# Varying a minibinder against a Methylobacterium bacteriophage protein

The target is a bacteriophage protein from Methylobacterium: MAEFEVDGQTYRSGRMNARTQFHVLRRMAPILGPLQSLAANQGGANALPVFADAIGGLSDEATDYILDHCLAVVERKQGEAWARIKPPNVGALMFQDIDLMAMLQIAAHVLRDNYSELFQRGLAGLSGGATAST

The starting design is a 75-residue minibinder: ETYREKYDRLSPEDKFMLVFLRGSGTPEARELYYELFDILFGEEEEPSEEKVERFKRRFRRVWREVERFFDSVIQ

Here is the predicted structure of the unmutated complex.
Amino acid sequence: MAEFEVDGQTYRSGRMNARTQFHVLRRMAPILGPLQSLAANQGGANALPVFADAIGGLSDEATDYILDHCLAVVERKQGEAWARIKPPNVGALMFQDIDLMAMLQIAAHVLRDNYSELFQRGLAGLSGGATAST
Amino acid sequence: ETYREKYDRLSPEDKFMLVFLRGSGTPEARELYYELFDILFGEEEEPSEEKVERFKRRFRRVWREVERFFDSVIQ
């Protein structure tokens, strides 16, 4: 699990299952193309407002689906223990100090790590033989 | 064997690459989608190593730009 900090709190993210990764990616794909162009223009600038605008352009259902499933694999460090920030079947986060921008930063960690790892495996599975990816 | 049956046997990773490329909407993503489609569904059982490696290089380039964007969001 990858550990990271947002607003002074320590989090760790797991991996979404394959079905969840598929459905989240379906909803993310239309905004990832424009992000390629925006990445070329971002230099050292903070991209969080750009990401927020891109997510905000999706339907409410797509936004909720992406955020709910990304946050569902995240835990926050509580002393020496870890607690889920979004347990299954709960409509709200377990920590009320997580605002929208923190939520988006956490989701970006999940998305970056999940899909980079997935595509690295996918590319490694394509070979010059007839072997299918593993 | 039908296209649907071939698609259903693909690894999750192959399906994810197709979904990403089809949904991105850029001209380069569209070209890569058809290249990957040909590698996975073409009449050749063993696509050439050159074709596969060319696709991989181009896909890595596209994805690296997305990674840079996410890295900027994170920090």

The site is helical and largely hydrophobic. Binder helix 2 lies against target F22, L25, L118 and F119. The long helix 4 runs from target L123 and L126 to a patch formed by target L32, F51, A108 and L111, with polar target Q36, R112 and S116 along the way.

The structures are computed, and each verdict on binding comes from a prediction about the interface, not from a measurement. Every variant is made from the current lead, the best design so far, and compared with it. Residues belong to the binder unless marked as the target's.

## E49K

E49K scores about level with the starting design, which remains the current lead. On helix 4, E49 has no stable target contact, and lysine only grazes target G128 and G129. A backbone hydrogen bond appears between P47 and target G129, without a computed benefit.

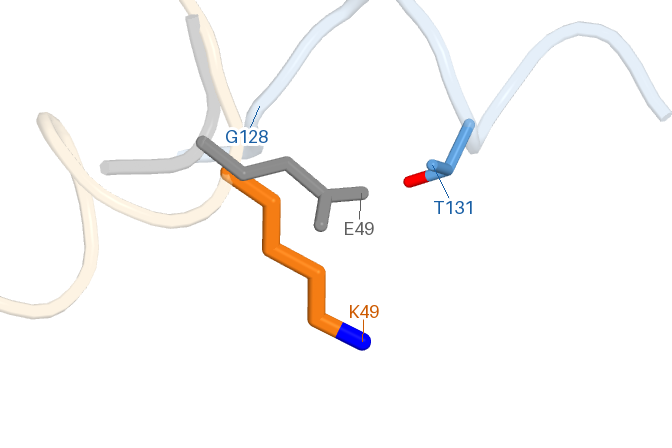
E49K near target G128 and T131, with the old side chain in gray, the new one in orange and target residues in blue. Each close-up shows one of several predicted models, with close polar atoms joined by dashes; the discussion ignores those that don't recur across predictions.

## E13W/T26E

E13W/T26E is computed to be unfavorable and is dropped. On helix 2, tryptophan gives up the salt bridge from E13 to target R121 and reaches target L25 and F119. In the following loop, E26 trades threonine's contact with target G33 for hydrogen bonds to target S37 and N41. F16 also changes partners, so the cost may lie in the lost charge pair or in a shifted fit.

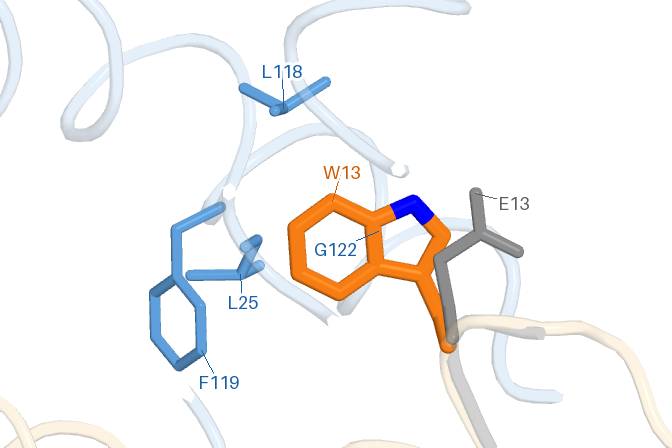
E13W with target L25, L118, F119 and G122, the old binder superimposed on the new pose.

## E46Q/F69H

The variant E46Q/F69H is computed to be neutral and is not kept. Loop residue 46 stays at the fringe of the interface. On helix 4, histidine retains phenylalanine's packing against target L35, A39, A47 and V50 but loses target F51. A smaller, more polar ring appears adequate here.

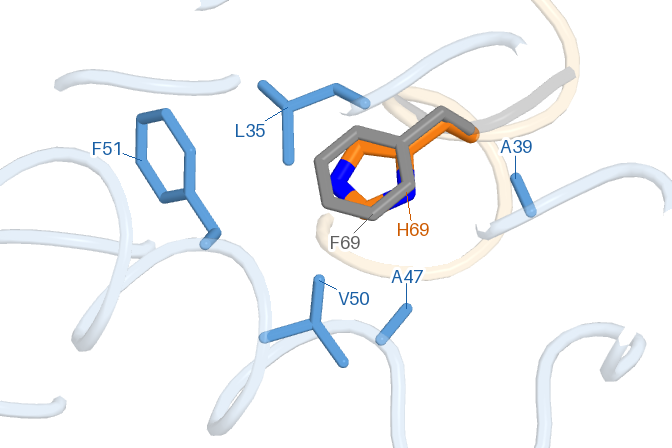
F69H among target L35, A39, A47, V50 and F51.

## S24Y

With S24Y, the design scores on a par with the current lead, so serine stays. This helix 2 serine only brushes the target, whereas tyrosine rests on target L32 and G33. Meanwhile F16 changes partners and M17 loses target F119, which may offset the added packing.

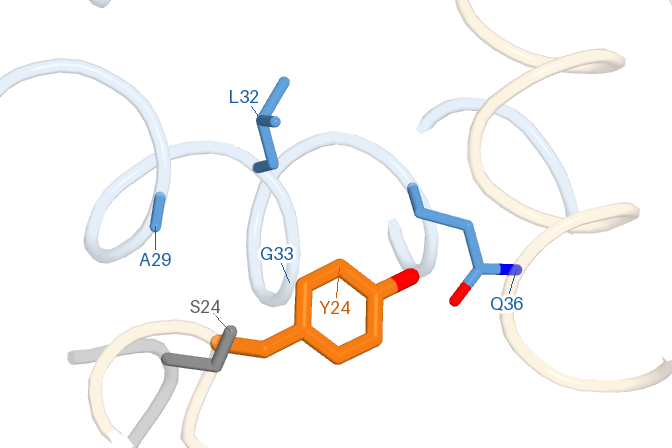
S24Y beside target A29, L32, G33 and Q36.

## V66I/S72E

V66I/S72E scores above the current lead and takes its place. Both positions are on helix 4. V66 scarcely reaches target L32 and Q36, but isoleucine, larger by one carbon, packs against both, and neighboring E65 gains a hydrogen bond to target Q36. Residue 72 only skims target A47 before and after. The contacts point to better filling at position 66, though this variant alone cannot separate the replacements.

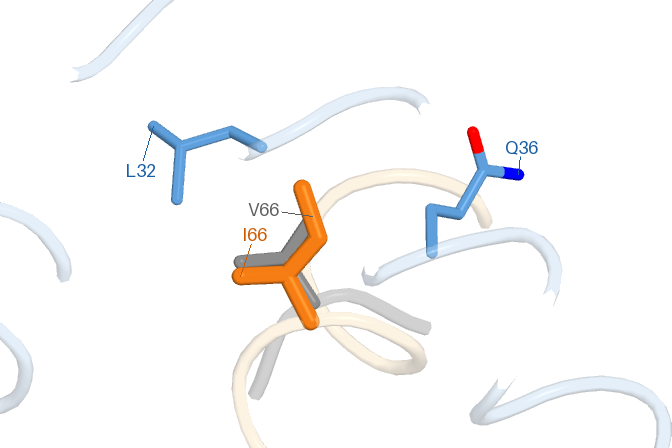
V66I with target L32 and Q36.

## G23N/F70N

G23N/F70N scores below the current lead and is set aside. Position 23, on helix 2, makes little contact either way. On helix 4, F70 packs among target L32, F51, A108, L111 and R112. Asparagine keeps only the packing with target R112 and adds a hydrogen bond to the backbone of target A108. W63 and E67 also lose their hydrogen bonds to target S116, while E67 pairs with target R112. Lost hydrophobic packing is a likely cause.

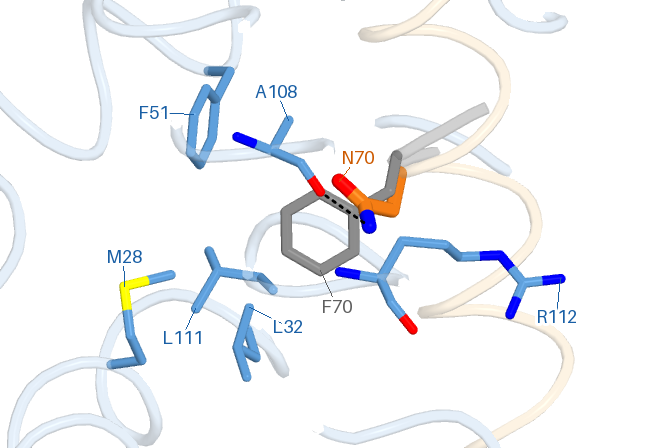
F70N amid target M28, L32, F51, A108, L111 and R112.

## E72K

E72K is computed to make little difference, and E72 stays. Where glutamate hardly meets the target, lysine reaches target G44 and hydrogen-bonds to the backbone of target A39 and Q42. Such bonds from a flexible side chain may gain little over bonds to water.

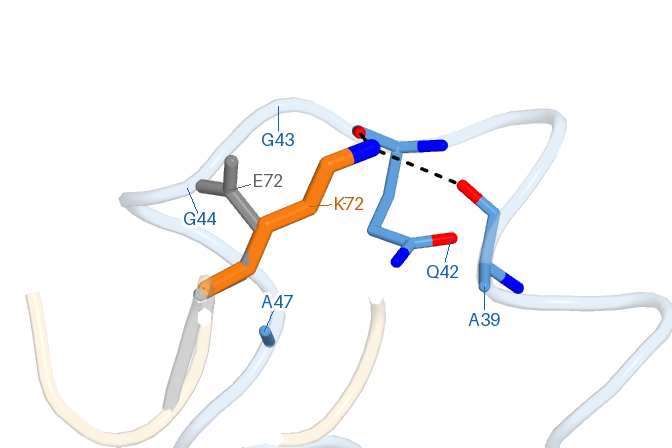
E72K near target A39, Q42, G43, G44 and A47.

## F16Y/V19A

Together, F16Y/V19A are computed to be unfavorable, and neither is kept. On helix 2, tyrosine adds a hydrogen bond to the backbone of target A18 but loses target Q21 and L25. Alanine at 19 still meets target F22 but falls short of target L25 and R26. Both positions thus withdraw from target L25, a plausible cost that cannot be assigned to either alone.

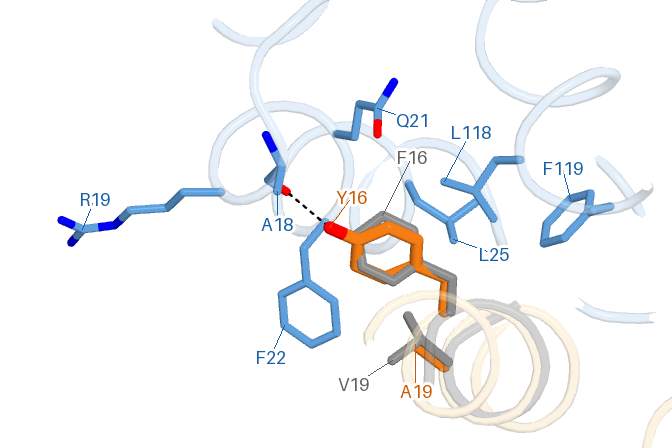
F16Y/V19A with target residues including A18, Q21, F22, L25 and L118.

## L36E/R60Y

The L36E/R60Y variant scores below the current lead and is discarded. L36, on helix 3, packs against target L126, which glutamate hardly reaches. On helix 4, arginine and tyrosine alike lean on target L123. Exchanging a leucine contact for a charge seems the likelier problem, although the tyrosine may contribute.

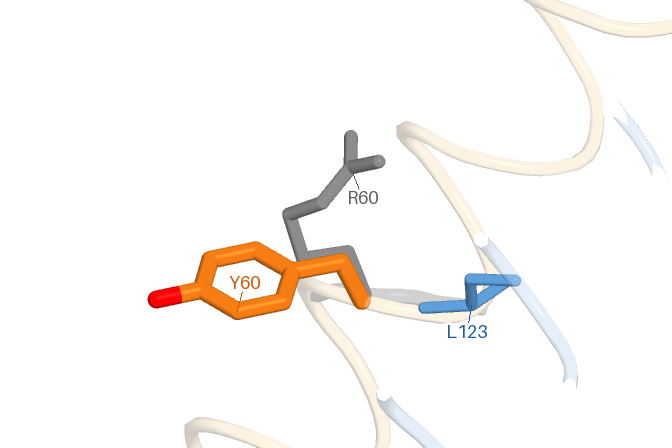
R60Y beside target L123.

## R60D

R60D scores much the same as the current lead, which keeps its arginine. The short aspartate nearly loses touch with target L123, and M17 also comes away from that leucine. Neither the positive charge nor the reach of R60 appears essential.

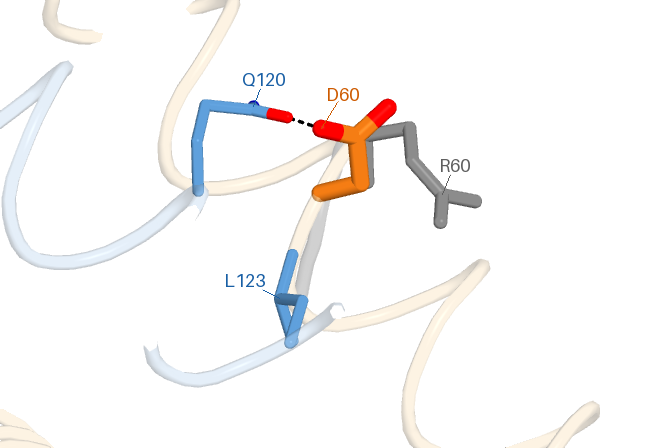
R60D with target Q120 and L123.

## E72S

The reversion E72S is computed to be neutral, so the current lead retains E72. Serine lies against target G44, where glutamate only skimmed target A47. This variant differs from the start by V66I alone, which indicates that isoleucine supplies the earlier computed gain.

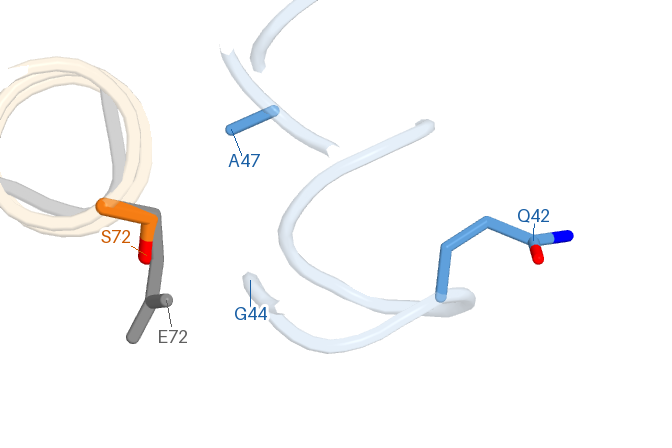
E72S near target Q42, G44 and A47.

## F16A

F16A is computed to be favorable, and the variant becomes the current lead. Phenylalanine contacts target Q21, F22, L25 and L118, while alanine keeps only the last. Elsewhere on helix 2, however, P12 now meets target A18 and K15 meets target F22. On helix 4, D71 loses its packing with target R112 but keeps the salt bridge. Removing the ring may let helix 2 settle more comfortably: a side chain with many neighbors is not necessarily a good fit.

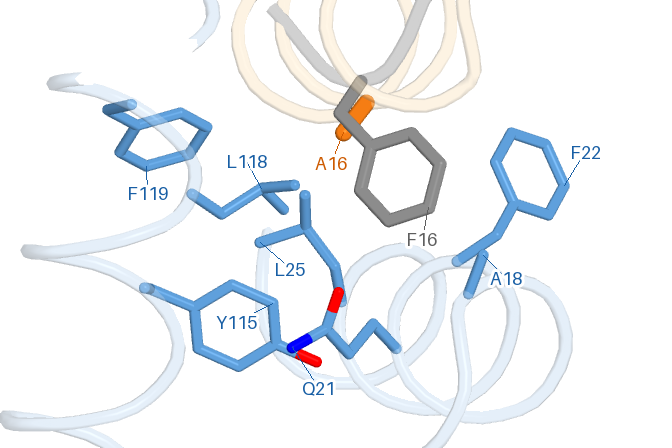
F16A with target residues including A18, Q21, F22, L25 and L118.

## M17I/F20L

With M17I/F20L, the design scores below the current lead, and both are dropped. On helix 2, isoleucine keeps target F119, G122 and L123 but lacks methionine's reach to target L126. Leucine at 20 retains target L25, L32 and F119 and adds target A29. These modest contact changes do not clearly explain the result; side-chain shape may matter.

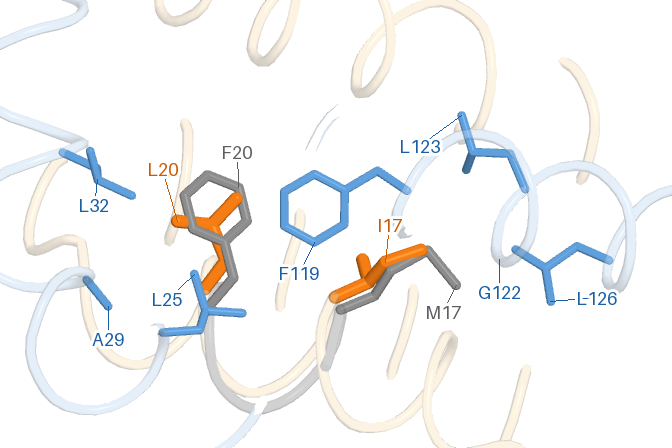
M17I/F20L with target L25, A29, L32, F119, G122, L123 and L126.

## F59Y/V73P

F59Y/V73P scores far below the current lead and is rejected. In the lead, F59 packs against target F119 and L123, while V73 sits among target A47, L48, F51 and A108, its backbone hydrogen-bonded to target Q105. The variant cannot be placed reliably on the target, so its contacts are unknown. Proline lacks a backbone amide hydrogen and may distort the end of helix 4, and tyrosine's hydroxyl may suit its nonpolar surroundings poorly.

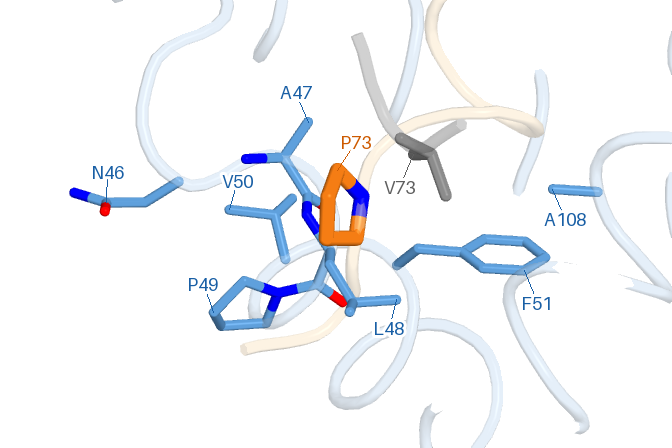
V73P, superimposed on the earlier design's pose, with target residues including A47, L48, F51 and A108.

## M17R/T26S

The pair M17R/T26S is computed to be unfavorable and is not carried forward. Arginine keeps most of methionine's packing and hydrogen-bonds to the backbone of target G122, but loses target L126. In the loop, serine lets go of target G33, whose backbone now bonds to S24. Placing a charge beside target F119 and L123 may be costly, though the loop replacement could share the blame.

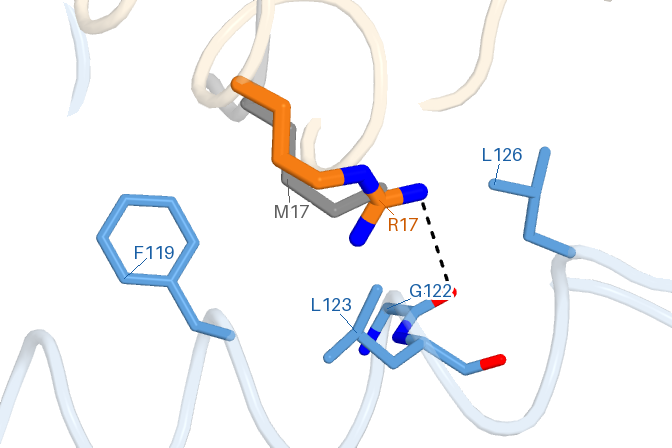
M17R among target F119, G122, L123 and L126.

## F59L/E65S

F59L/E65S scores below the current lead, which stands. On helix 4, leucine still contacts target F119 and L123, and serine touches target Q36 without glutamate's hydrogen bond. In addition, W63 parts from target S116 and M17 from target L123. The smaller side chains may seat the helix less well, but their effects cannot be separated.

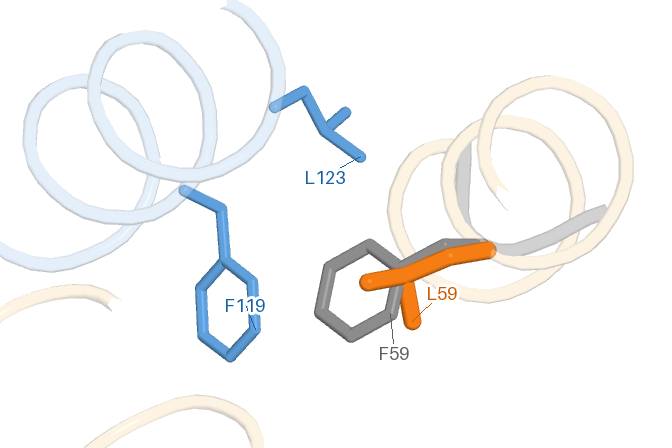
F59L beside target F119 and L123.

## F55W

F55W scores roughly even with the current lead and is not adopted. On helix 4, tryptophan keeps target L126 but loses target L123, and M17 loses both leucines. The larger ring may make up for this, or those particular contacts may be dispensable.

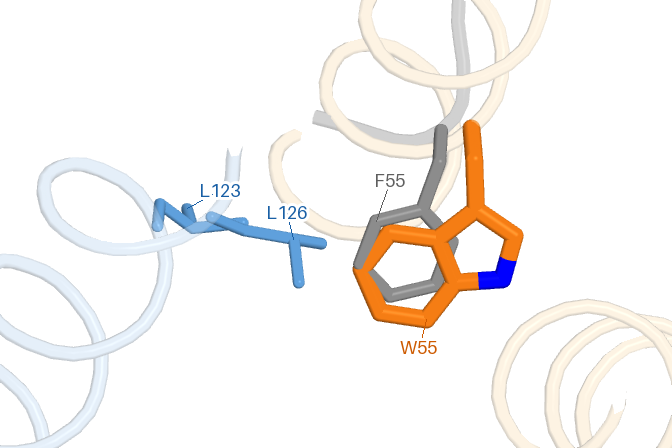
F55W with target L123 and L126.

## F70E

F70E is computed to be strongly unfavorable, so phenylalanine stays. Glutamate contacts only target R112, abandoning target L32, F51, A108 and L111. This single replacement isolates position 70 and agrees with G23N/F70N: the patch appears to need a large hydrophobic group, even with a positive charge close by.

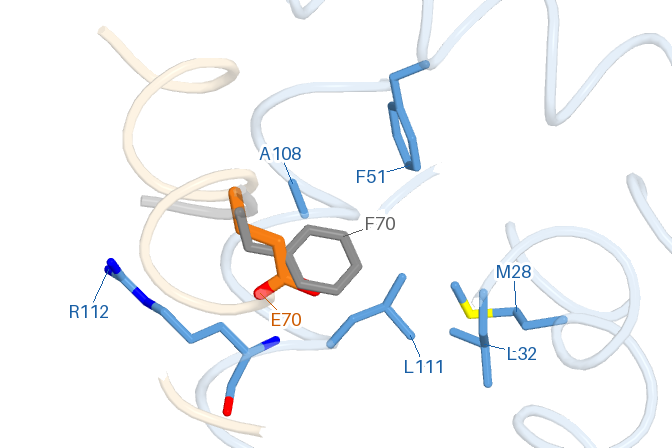
F70E amid target M28, L32, F51, A108, L111 and R112.

## D71E

D71E is computed to be neutral, leaving the current lead unchanged. On helix 4, aspartate forms a salt bridge with target R112, which the longer glutamate only grazes. That charge pair seems to add little to predicted binding.

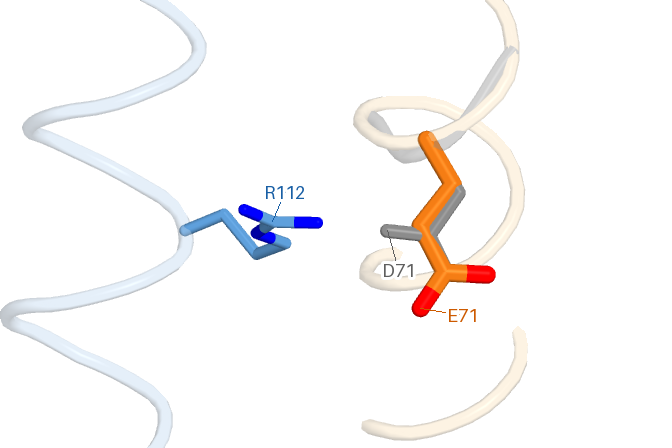
D71E beside target R112.

## The final design: F16A/V66I/S72E

The best design overall carries F16A/V66I/S72E. It scores far above the start, and its interface is predicted with confidence.

Its sequence is: ETYREKYDRLSPEDKAMLVFLRGSGTPEARELYYELFDILFGEEEEPSEEKVERFKRRFRRVWREIERFFDEVIQ

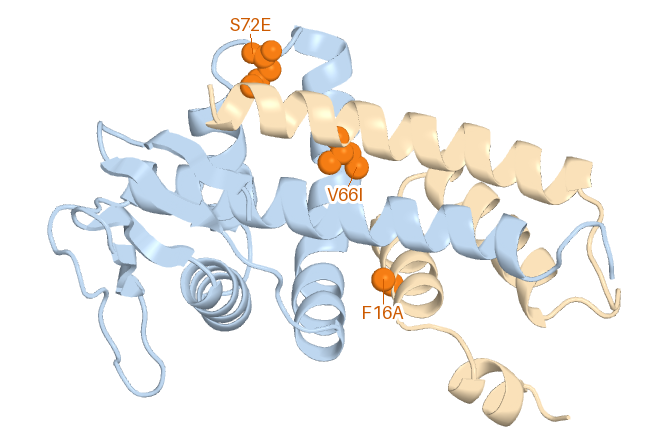
The final complex, with the target in pale blue, the binder in pale orange and the side chains of F16A/V66I/S72E as orange spheres.

## What this target wants from a binder

The predictions favor well-fitted hydrophobic packing along helices 2 and 4. The clearest preferences are a large nonpolar ring at 70, facing target L32, F51, A108 and L111; isoleucine over valine at 66, against target L32 and Q36; and a small alanine over phenylalanine at 16.

Paired replacements give less certain support for keeping M17, V19 and F20 on helix 2, L36 on helix 3, and F59 and V73 on helix 4. The same caution applies to the polar links from E13 to target R121 and from E65 to target Q36. W63 is never replaced, but both variants modelled as losing its bond to target S116 score below the lead. Positions 24, 46, 49, 55, 60, 69, 71 and 72 each accept a replacement with little computed effect.

Above all, the predictions argue against a polar or charged residue at 70. They also suggest avoiding charges at 17 and 36 and proline at 73. In these models, new hydrogen bonds do not rescue variants that give up well-fitted hydrophobic packing.